Student: The target is a Dabb family protein from Bacillaceae: MKHQIEHLVFFKFKEGTQEIDKNELVNRFRSLEGNIPGLESVSVGLNTTVEQEFADYEFGMRMLFENREMLAAYQLHPNHLEAVQLVGDIVDDVALVDFEISKL

The starting nanobody is: QVQLQESGGGLVQAGGSLRLSCAASGRTDSIKQMGWFRQAPGKEREFVATIELKTDRTYYTDSVKGRFTISRDNAKNTVYLQMNSLKPDDTAVYYCAAREVYPGKNGGFKIQNYWGQGTQVTVSS

Co-folded model of the target and the binder:
């Protein structure tokens, strides 16, 4: 049985991170759409939640993968490596949620 | 910090076999995934195979399924790619890759990826 994978990623930025650097990270991940085998879509942006007690993660991303094999390959992909270098520079914390969905 | 060293590349006739090795050194306890990519002349680097080190789950690109096997040495952070029934289309530089995952400052985790220098595999007709 073949399932697509929802790959959800949330970041907290290091204290003092500039807005230009946060936007660069958003753009870097958005640019992966169309450039990673098996990556079907990317949605990414900075958190606009108005309730402060629920706004701890400043960055959110959703990536839809064709299957778990393609997610596993992506995690080692050179373009992922480039994005992860940026993450290491400005991100303080990462949360991940992965789950399967059935193709309709 | 993690360093990756590939070995085992070379020249082989079509139908032959090669075994690549990739040894990881440095901070190896936090490596969670290793794998192989390849790049033929004039082409983009492409995924070949990967192994999750905790579970030994493996994944392969379609063109190598049934011919290539990725495995690891449990006593060392060394992975192997056994390449059987080699074809001229398998000619490429083969790169080892590793993904490190370790605890983040405020919960969560941090991710770091590493590449080796590559080893040439040439399959003659």
């Amino acid at each position: 049985m073949k399932h697509q994978i929802e790959h959800l990623v949330f970041f907290k930025f290091k204290e003092g991170t500039q807005e230009i650097d946060k936007n660069e990270l958003v753009n870097r991940f958005r640019s992966l759409e169309g450039n990673i085998p098996g990556l079907e879509s990317v949605s990414v942006g900075l958190n606009t939640t108005v309730e402060q007690e629920f706004a701890d993660y400043e960055f959110g991303m959703r990536m839809l993968f064709e299957n778990r094999e393609m997610l596993a390959a992506y995690q080692l992909h050179p373009n992922h490596l480039e994005a992860v270098q940026l993450v290491g520079d400005i991100v303080d914390d990462v949360a991940l949620v992965d789950f399967e969905i059935s193709k309709l | 910090q993690v360093q990756l060293q590939e070995s085992g590349g070379g020249l082989v006739q079509a139908g032959g076999s090669l075994r690549l090795s990739c040894a990881a050194s440095g901070r190896t306890d936090s490596i969670k995934q290793m794998g192989w990519f390849r790049q033929a002349p004039g082409k983009e680097r492409e995924f070949v195979a990967t192994i999750e080190l905790k579970t030994d789950r493996t994944y392969y690109t379609d063109s190598v399924k049934g011919r290539f096997t990725i495995s690891r040495d449990n006593a060392k952070n060394t992975v192997y790619l056994q390449m059987n029934s080699l074809k001229p289309d398998d000619t490429a530089v083969y790169y080892c890759a590793a993904r490190e995952v370790y605890p983040g400052k405020n919960g969560g985790f941090k991710i770091q990826n590493y590449w080796g220098q590559g080893t040439q595999v040439t399959v003659s007709s």

Tutor: Every structure and binding outcome here is a prediction from a modelled interface, not a measurement.

Student: Numbering each chain sequentially, the first step is p.Gly35His in the binder's CDR1, where glycine grazes the target's Leu76. Does it strengthen or weaken the complex?

Tutor: It is predicted to weaken it, so the starting design stays the baseline. The variant has no reliable pose, but a histidine ring may need more room than there is beside Leu76.

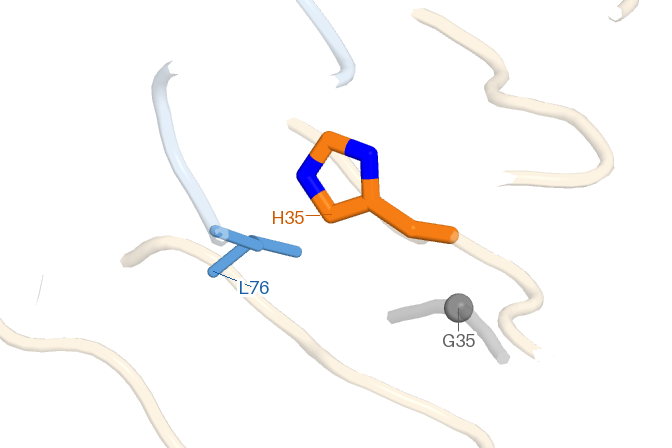
Close-up of p.Gly35His beside Leu76, with the old residue in gray, the new one in orange and the target in blue. Throughout, dashed lines are the polar contacts of just the one model drawn; the text follows the consensus of the predictions, so the two can differ.

Student: In CDR3, Phe109 hydrogen-bonds backbone to backbone with the target's Val94, and Lys110 bonds to the target's Val91 backbone. How does p.Phe109Val with p.Lys110Asn compare with the baseline?

Tutor: Its predicted affinity matches closely, and neither edit is kept. Val109 preserves the backbone bond and packs against Val94, while Asn110 only brushes the target's Asp92. A gain and a loss may cancel.

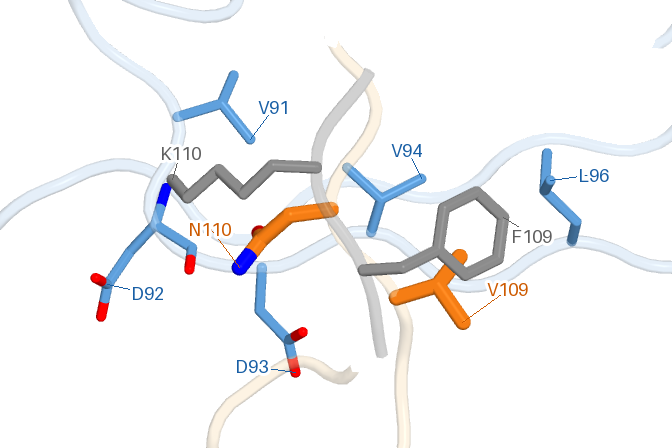
Close-up of p.Phe109Val and p.Lys110Asn with the target's Val91, Asp92, Asp93, Val94 and Leu96.

Student: Now p.Phe109Val comes with p.Lys105Asp, at a CDR3 lysine that skims the target's Asp92. Is this worth synthesizing for tighter binding?

Tutor: Probably not; predicted binding looks unchanged, and the baseline stands. The pose is too uncertain to show what either edit does.

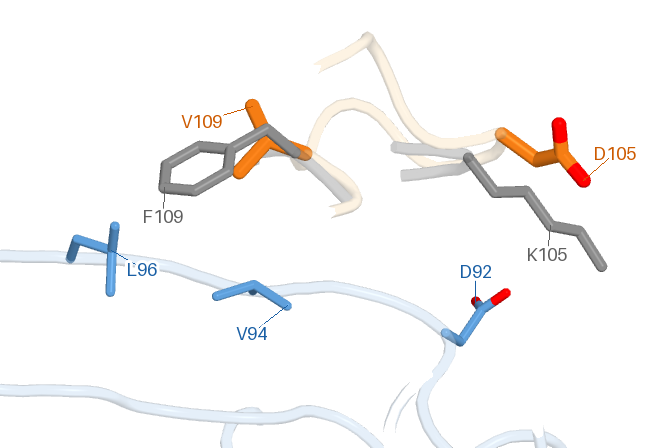
Close-up of p.Phe109Val and p.Lys105Asp with the target's Asp92, Val94 and Leu96.

Student: Also in CDR3, Ile111 rests against the target's Val84, and Gln112 has no steady contact. What do p.Ile111Val and p.Gln112Ala do to the complex?

Tutor: They are predicted to strengthen it greatly, and the pair becomes the baseline. Val111 lightly touches the target's Val84, Val87 and Val94, Ala112 grazes Val84, and the binder's Gly108 loses its backbone bond to Asp93. Those contacts hardly explain the gain. Smaller side chains may let the loop settle against this hydrophobic patch, but neither edit can take the credit alone.

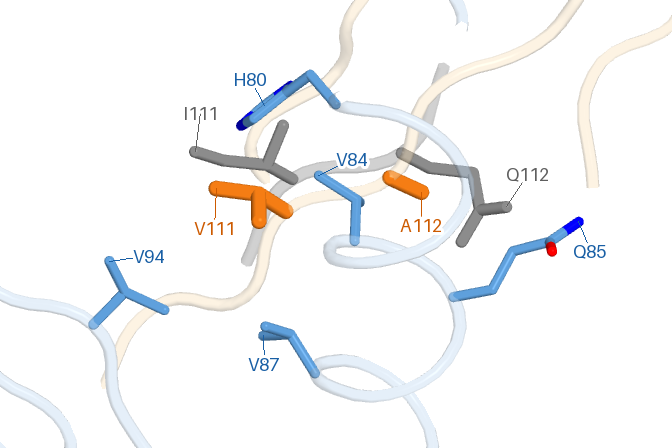
Close-up of p.Ile111Val and p.Gln112Ala with the target's His80, Val84, Gln85, Val87 and Val94.

Student: In this baseline, Phe109 hydrogen-bonds through its backbone to the target's Asp93 and Val94. How does p.Phe109Val compare on its own?

Tutor: It outperforms the baseline in predicted affinity and is carried forward. Both bonds persist, and the binder's Lys110 regains its bond to the Val91 backbone. Valine favors an extended backbone, which may suit pairing with the target's strand. The earlier neutral results involved partner edits and a different background, either of which could mask the benefit.

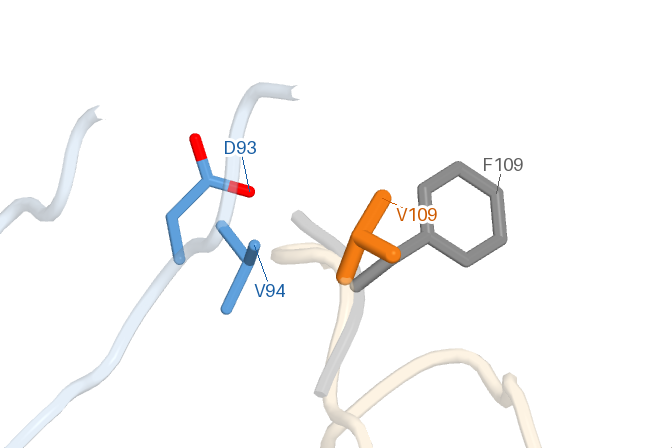
Close-up of p.Phe109Val with the target's Asp93 and Val94.

Student: Ala97, at the base of CDR3, packs against the target's Leu76. Lys110 bonds to the backbone of the target's Gly88 and Val91, near the like-charged Lys14. Is p.Ala97Val with p.Lys110Gly worth making?

Tutor: No, it is predicted to bind far worse, with no dependable pose. Valine may crowd Leu76, and glycine gives up the lysine side chain while loosening the loop. Either could be responsible.

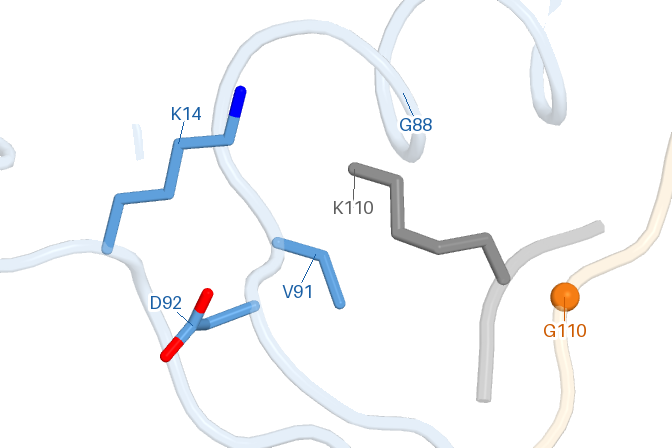
Close-up of p.Lys110Gly with the target's Lys14, Gly88, Val91 and Asp92.

Student: Does p.Ala97Leu alone, at that same contact with Leu76, strengthen or weaken the complex?

Tutor: It weakens it sharply in the prediction, and again the pose is unresolved. Both larger residues tried here appear in poor designs, suggesting that alanine's methyl group already fills the available space.

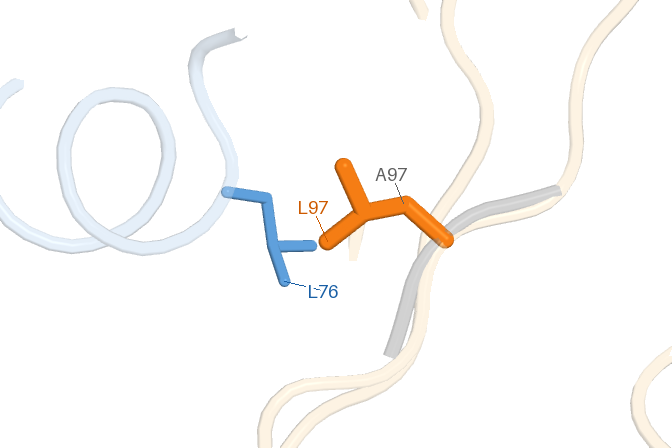
Close-up of p.Ala97Leu and the target's Leu76, with the variant laid onto the earlier design's pose.

Student: Met34 in CDR1 makes only glancing contact with the target's Leu76. Where does p.Met34Arg stand against the baseline?

Tutor: It falls far short in predicted affinity. Arg34 still just grazes Leu76, while the binder's Val111 stops packing against Val94. This position usually points into a nanobody's core, so a charge here may disturb the fold that supports the loops.

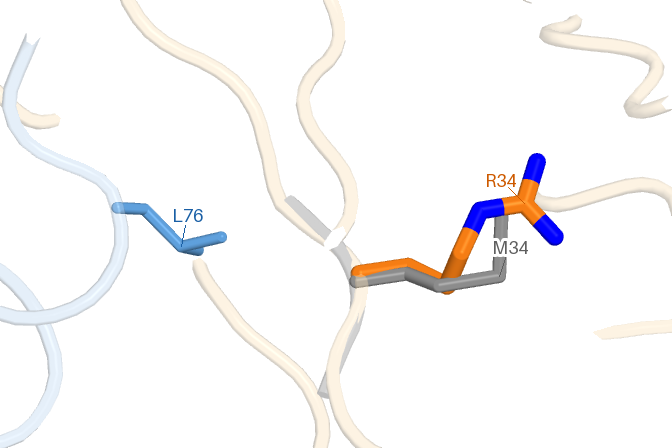
Close-up of p.Met34Arg with the target's Leu76.

Student: Glu52 in CDR2 has no consistent contact, and Gly108 in CDR3 brushes the target's Asp92 and Asp93. Should I synthesize p.Glu52Trp with p.Gly108Glu?

Tutor: No, expect much weaker binding. Trp52 packs against the target's Gln75, and Glu108 grazes Gly88. The binder's Arg99 and Asn113 gain bonds to the backbone of Gln75 and Leu76 respectively, and Arg99 also packs on Leu76. However, its Phe37 and Arg45 leave the target's Pro78, and Thr50 leaves Ala72. The binder seems to shift, trading away framework packing, perhaps through tryptophan's bulk or glutamate's charge near the aspartates.

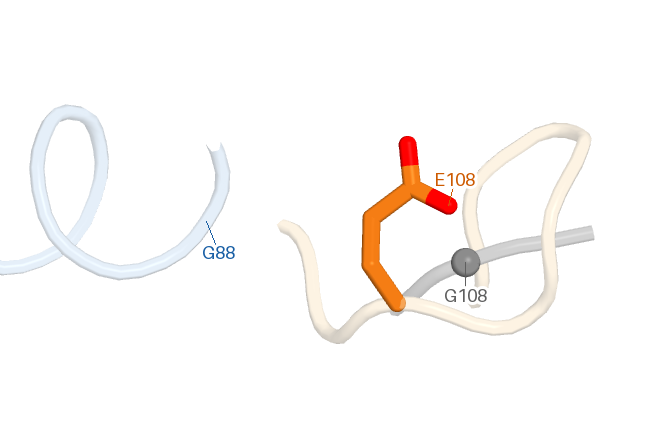
Close-up of p.Gly108Glu and the target's Gly88, with the old binder laid onto the new pose.

Student: Tyr59 in CDR2 lies against the target's Arg68, Glu69 and Ala72. What does p.Tyr59Gln do to the complex?

Tutor: It is predicted to weaken it greatly, leaving no trustworthy pose. Glutamine can still hydrogen-bond, but it probably cannot replace the broad, flat ring covering this stretch of helix.

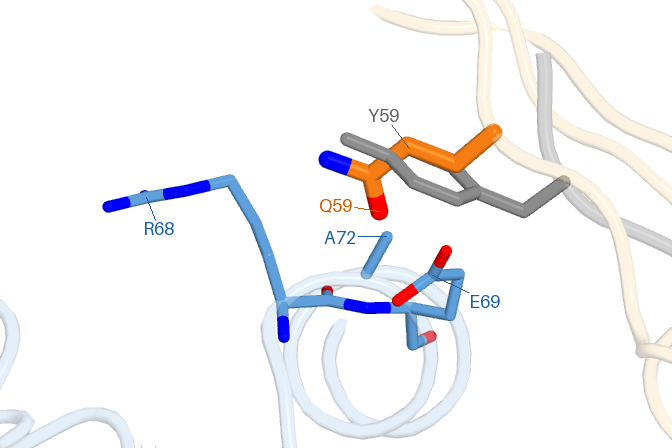
Close-up of p.Tyr59Gln with the target's Arg68, Glu69 and Ala72.

Student: Ala112 in CDR3 just reaches the target's Val84. How does p.Ala112Asn compare with the baseline?

Tutor: Its computed affinity is far lower. Asn112 finds no steady partner, and the binder's Val109 loses its backbone bond to Asp93. With the original glutamine also lacking a partner, this suggests that a polar amide suits the spot less well than alanine.

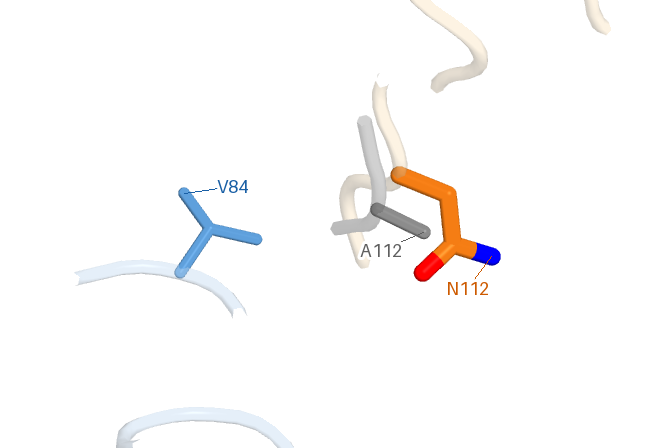
Close-up of p.Ala112Asn with the target's Val84.

Student: Asn106 in CDR3 touches the target's Asp92 only lightly in this baseline. Is p.Asn106Leu worth synthesizing?

Tutor: No, the prediction is much weaker binding. Leu106 also grazes Asp92, and the binder's Val111 no longer packs against Val94. Leucine offers a carboxylate no polar partner and may reshape the loop, though the contacts say little about so large a drop.

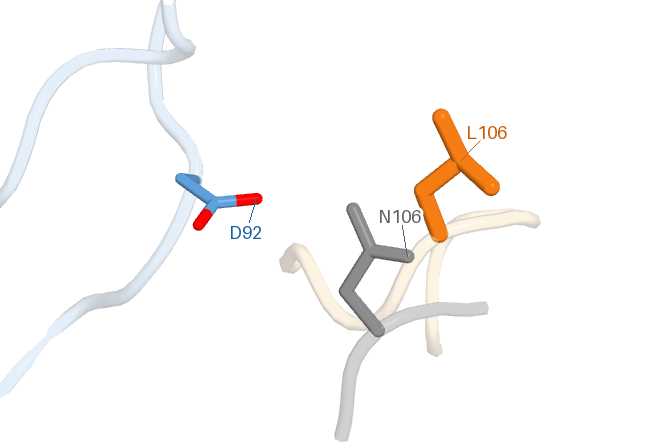
Close-up of p.Asn106Leu with the target's Asp92.

Student: Gln33 in CDR1 bonds to the target's Ala72 backbone and packs against Leu76. Asn113 in CDR3 bonds to the Gln75 backbone and packs against Val84. Does p.Gln33Tyr with p.Asn113Ala strengthen or weaken the complex?

Tutor: It weakens the modelled complex greatly, and no pose is convincing. Both edits remove amides that probably anchor the binder to the helical face, but their effects cannot be separated.

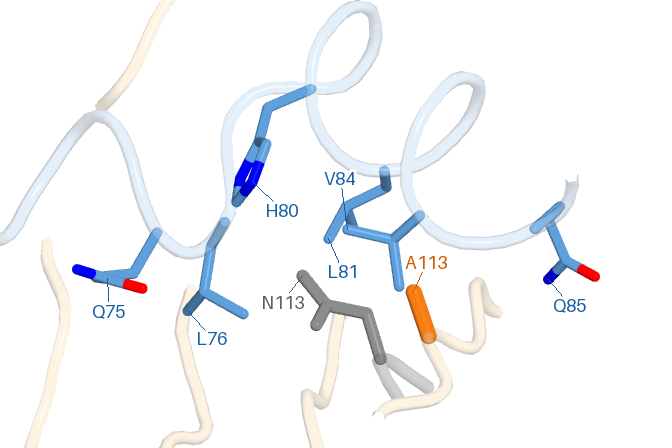
Close-up of p.Asn113Ala with the target's Gln75, Leu76, His80, Leu81, Val84 and Gln85.

Student: Tyr59 covers the target's Arg68, Glu69 and Ala72, and Arg99 in CDR3 leans on Gln75. How does p.Tyr59Lys with p.Arg99Lys compare?

Tutor: It is predicted to fall far below the baseline, without a reliable pose. Losing the ring at 59 may be enough, as the glutamine variant suggests, so this says little about lysine at 99.

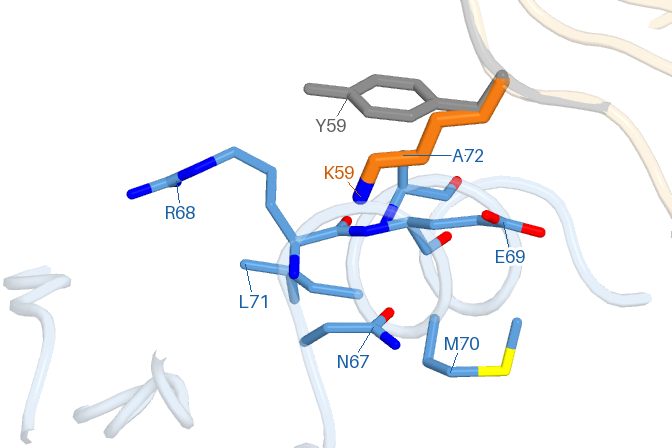
Close-up of p.Tyr59Lys with the target's Asn67 through Ala72, with the variant laid onto the earlier design's pose.

Student: Returning to Gly108, beside the target's Asp92 and Asp93, is p.Gly108Ser worth making?

Tutor: No, it is expected to bind far worse. Ser108 has no stable contact, and the binder's Val109 loses its backbone pairing with Val94. Asn113 gains packing against the target's Leu81, and the binder's Arg57 and Asp62 move away from the like-charged Arg68 and Glu69, but these changes apparently do not compensate. The loop may need a backbone shape that glycine adopts most easily.

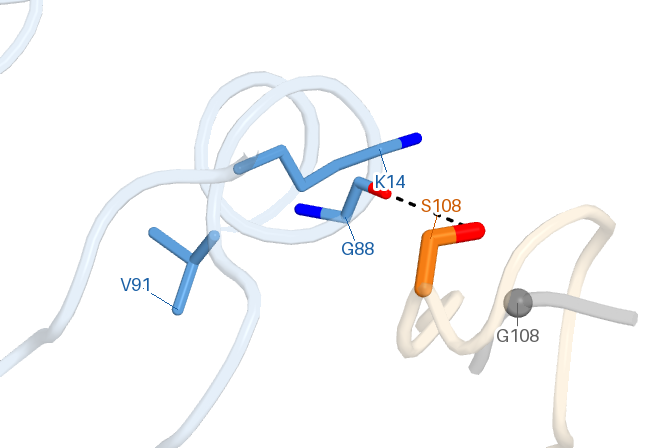
Close-up of p.Gly108Ser with the target's Lys14, Gly88 and Val91, with the old binder laid onto the new pose.

Student: Gln33 contacts the target's Ala72 and Leu76, and Ala98 in CDR3 skims Leu76. What do p.Gln33Trp and p.Ala98Val do to the complex?

Tutor: They are predicted to weaken it greatly, and the pose is uncertain. Both add bulk around Leu76, so crowding is plausible, although neither edit is isolated.

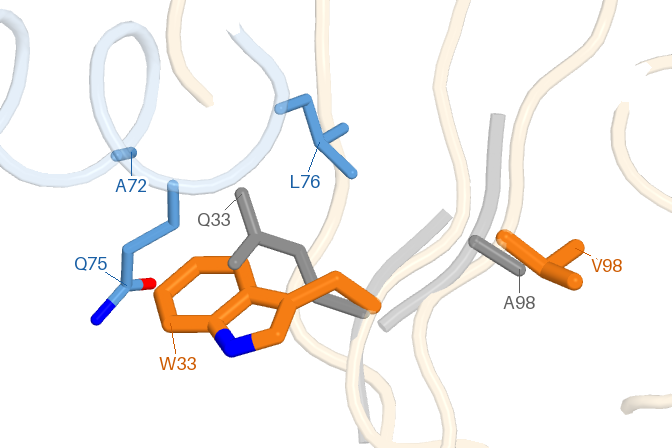
Close-up of p.Gln33Trp and p.Ala98Val with the target's Ala72, Gln75 and Leu76.

Student: How does p.Gly108Asn, at the glycine that brushes the target's Asp92 and Asp93, compare with the baseline?

Tutor: It falls far short in predicted affinity, with no credible pose. Asparagine can often mimic glycine's unusual backbone angles, so its result, alongside serine and glutamate, suggests that any side chain may be hard to accommodate here.

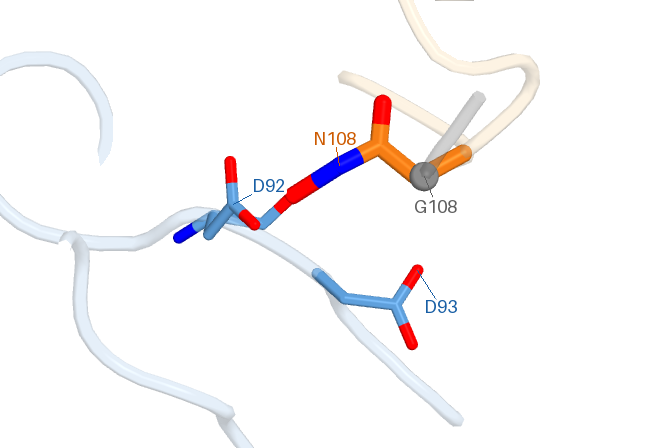
Close-up of p.Gly108Asn with the target's Asp92 and Asp93.

Student: Which design is best overall?

Tutor: The one carrying p.Phe109Val, p.Ile111Val and p.Gln112Ala. It is predicted to bind far better than the start, with moderate confidence in its interface. Its sequence is: QVQLQESGGGLVQAGGSLRLSCAASGRTDSIKQMGWFRQAPGKEREFVATIELKTDRTYYTDSVKGRFTISRDNAKNTVYLQMNSLKPDDTAVYYCAAREVYPGKNGGVKVANYWGQGTQVTVSS

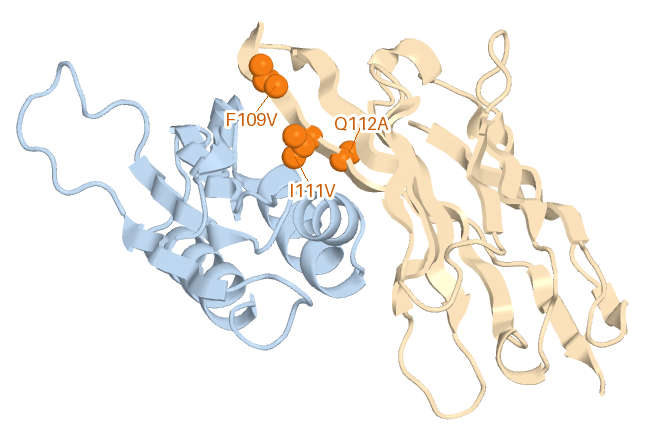
The whole final complex, with the target in pale blue, the binder in pale orange and the side chains that differ from the start as orange spheres.

Student: What does this target want from a binder?

Tutor: The predictions favor a binder that holds both the helical face and the neighboring strand. On the helical face, they favor an aromatic Tyr59 over the target's Arg68, Glu69 and Ala72, and a small Ala97 against Leu76. The amides of Gln33 and Asn113 bond to the target's backbone, though they are only changed alongside other edits. The framework adds contacts that no step edits directly: Phe37, Arg45 and Trp115 surround the target's Pro78, Phe47 rests on Ala73, and Lys65 forms a salt bridge with Glu69.

At the strand, the predictions favor a compact CDR3. That means glycine at 108, Val109 pairing its backbone with the target's Val94, Lys110 bonding to the backbone of Gly88 and Val91, and the small hydrophobic pair Val111 and Ala112 near Val94 and Val84.

They disfavor extra bulk around the target's Leu76 and, in the binder, arginine at 34, losing the ring at 59, leucine at 106, a side chain at 108 and asparagine at 112. Even residues that scarcely reach the target can matter, probably because they hold CDR3 in shape.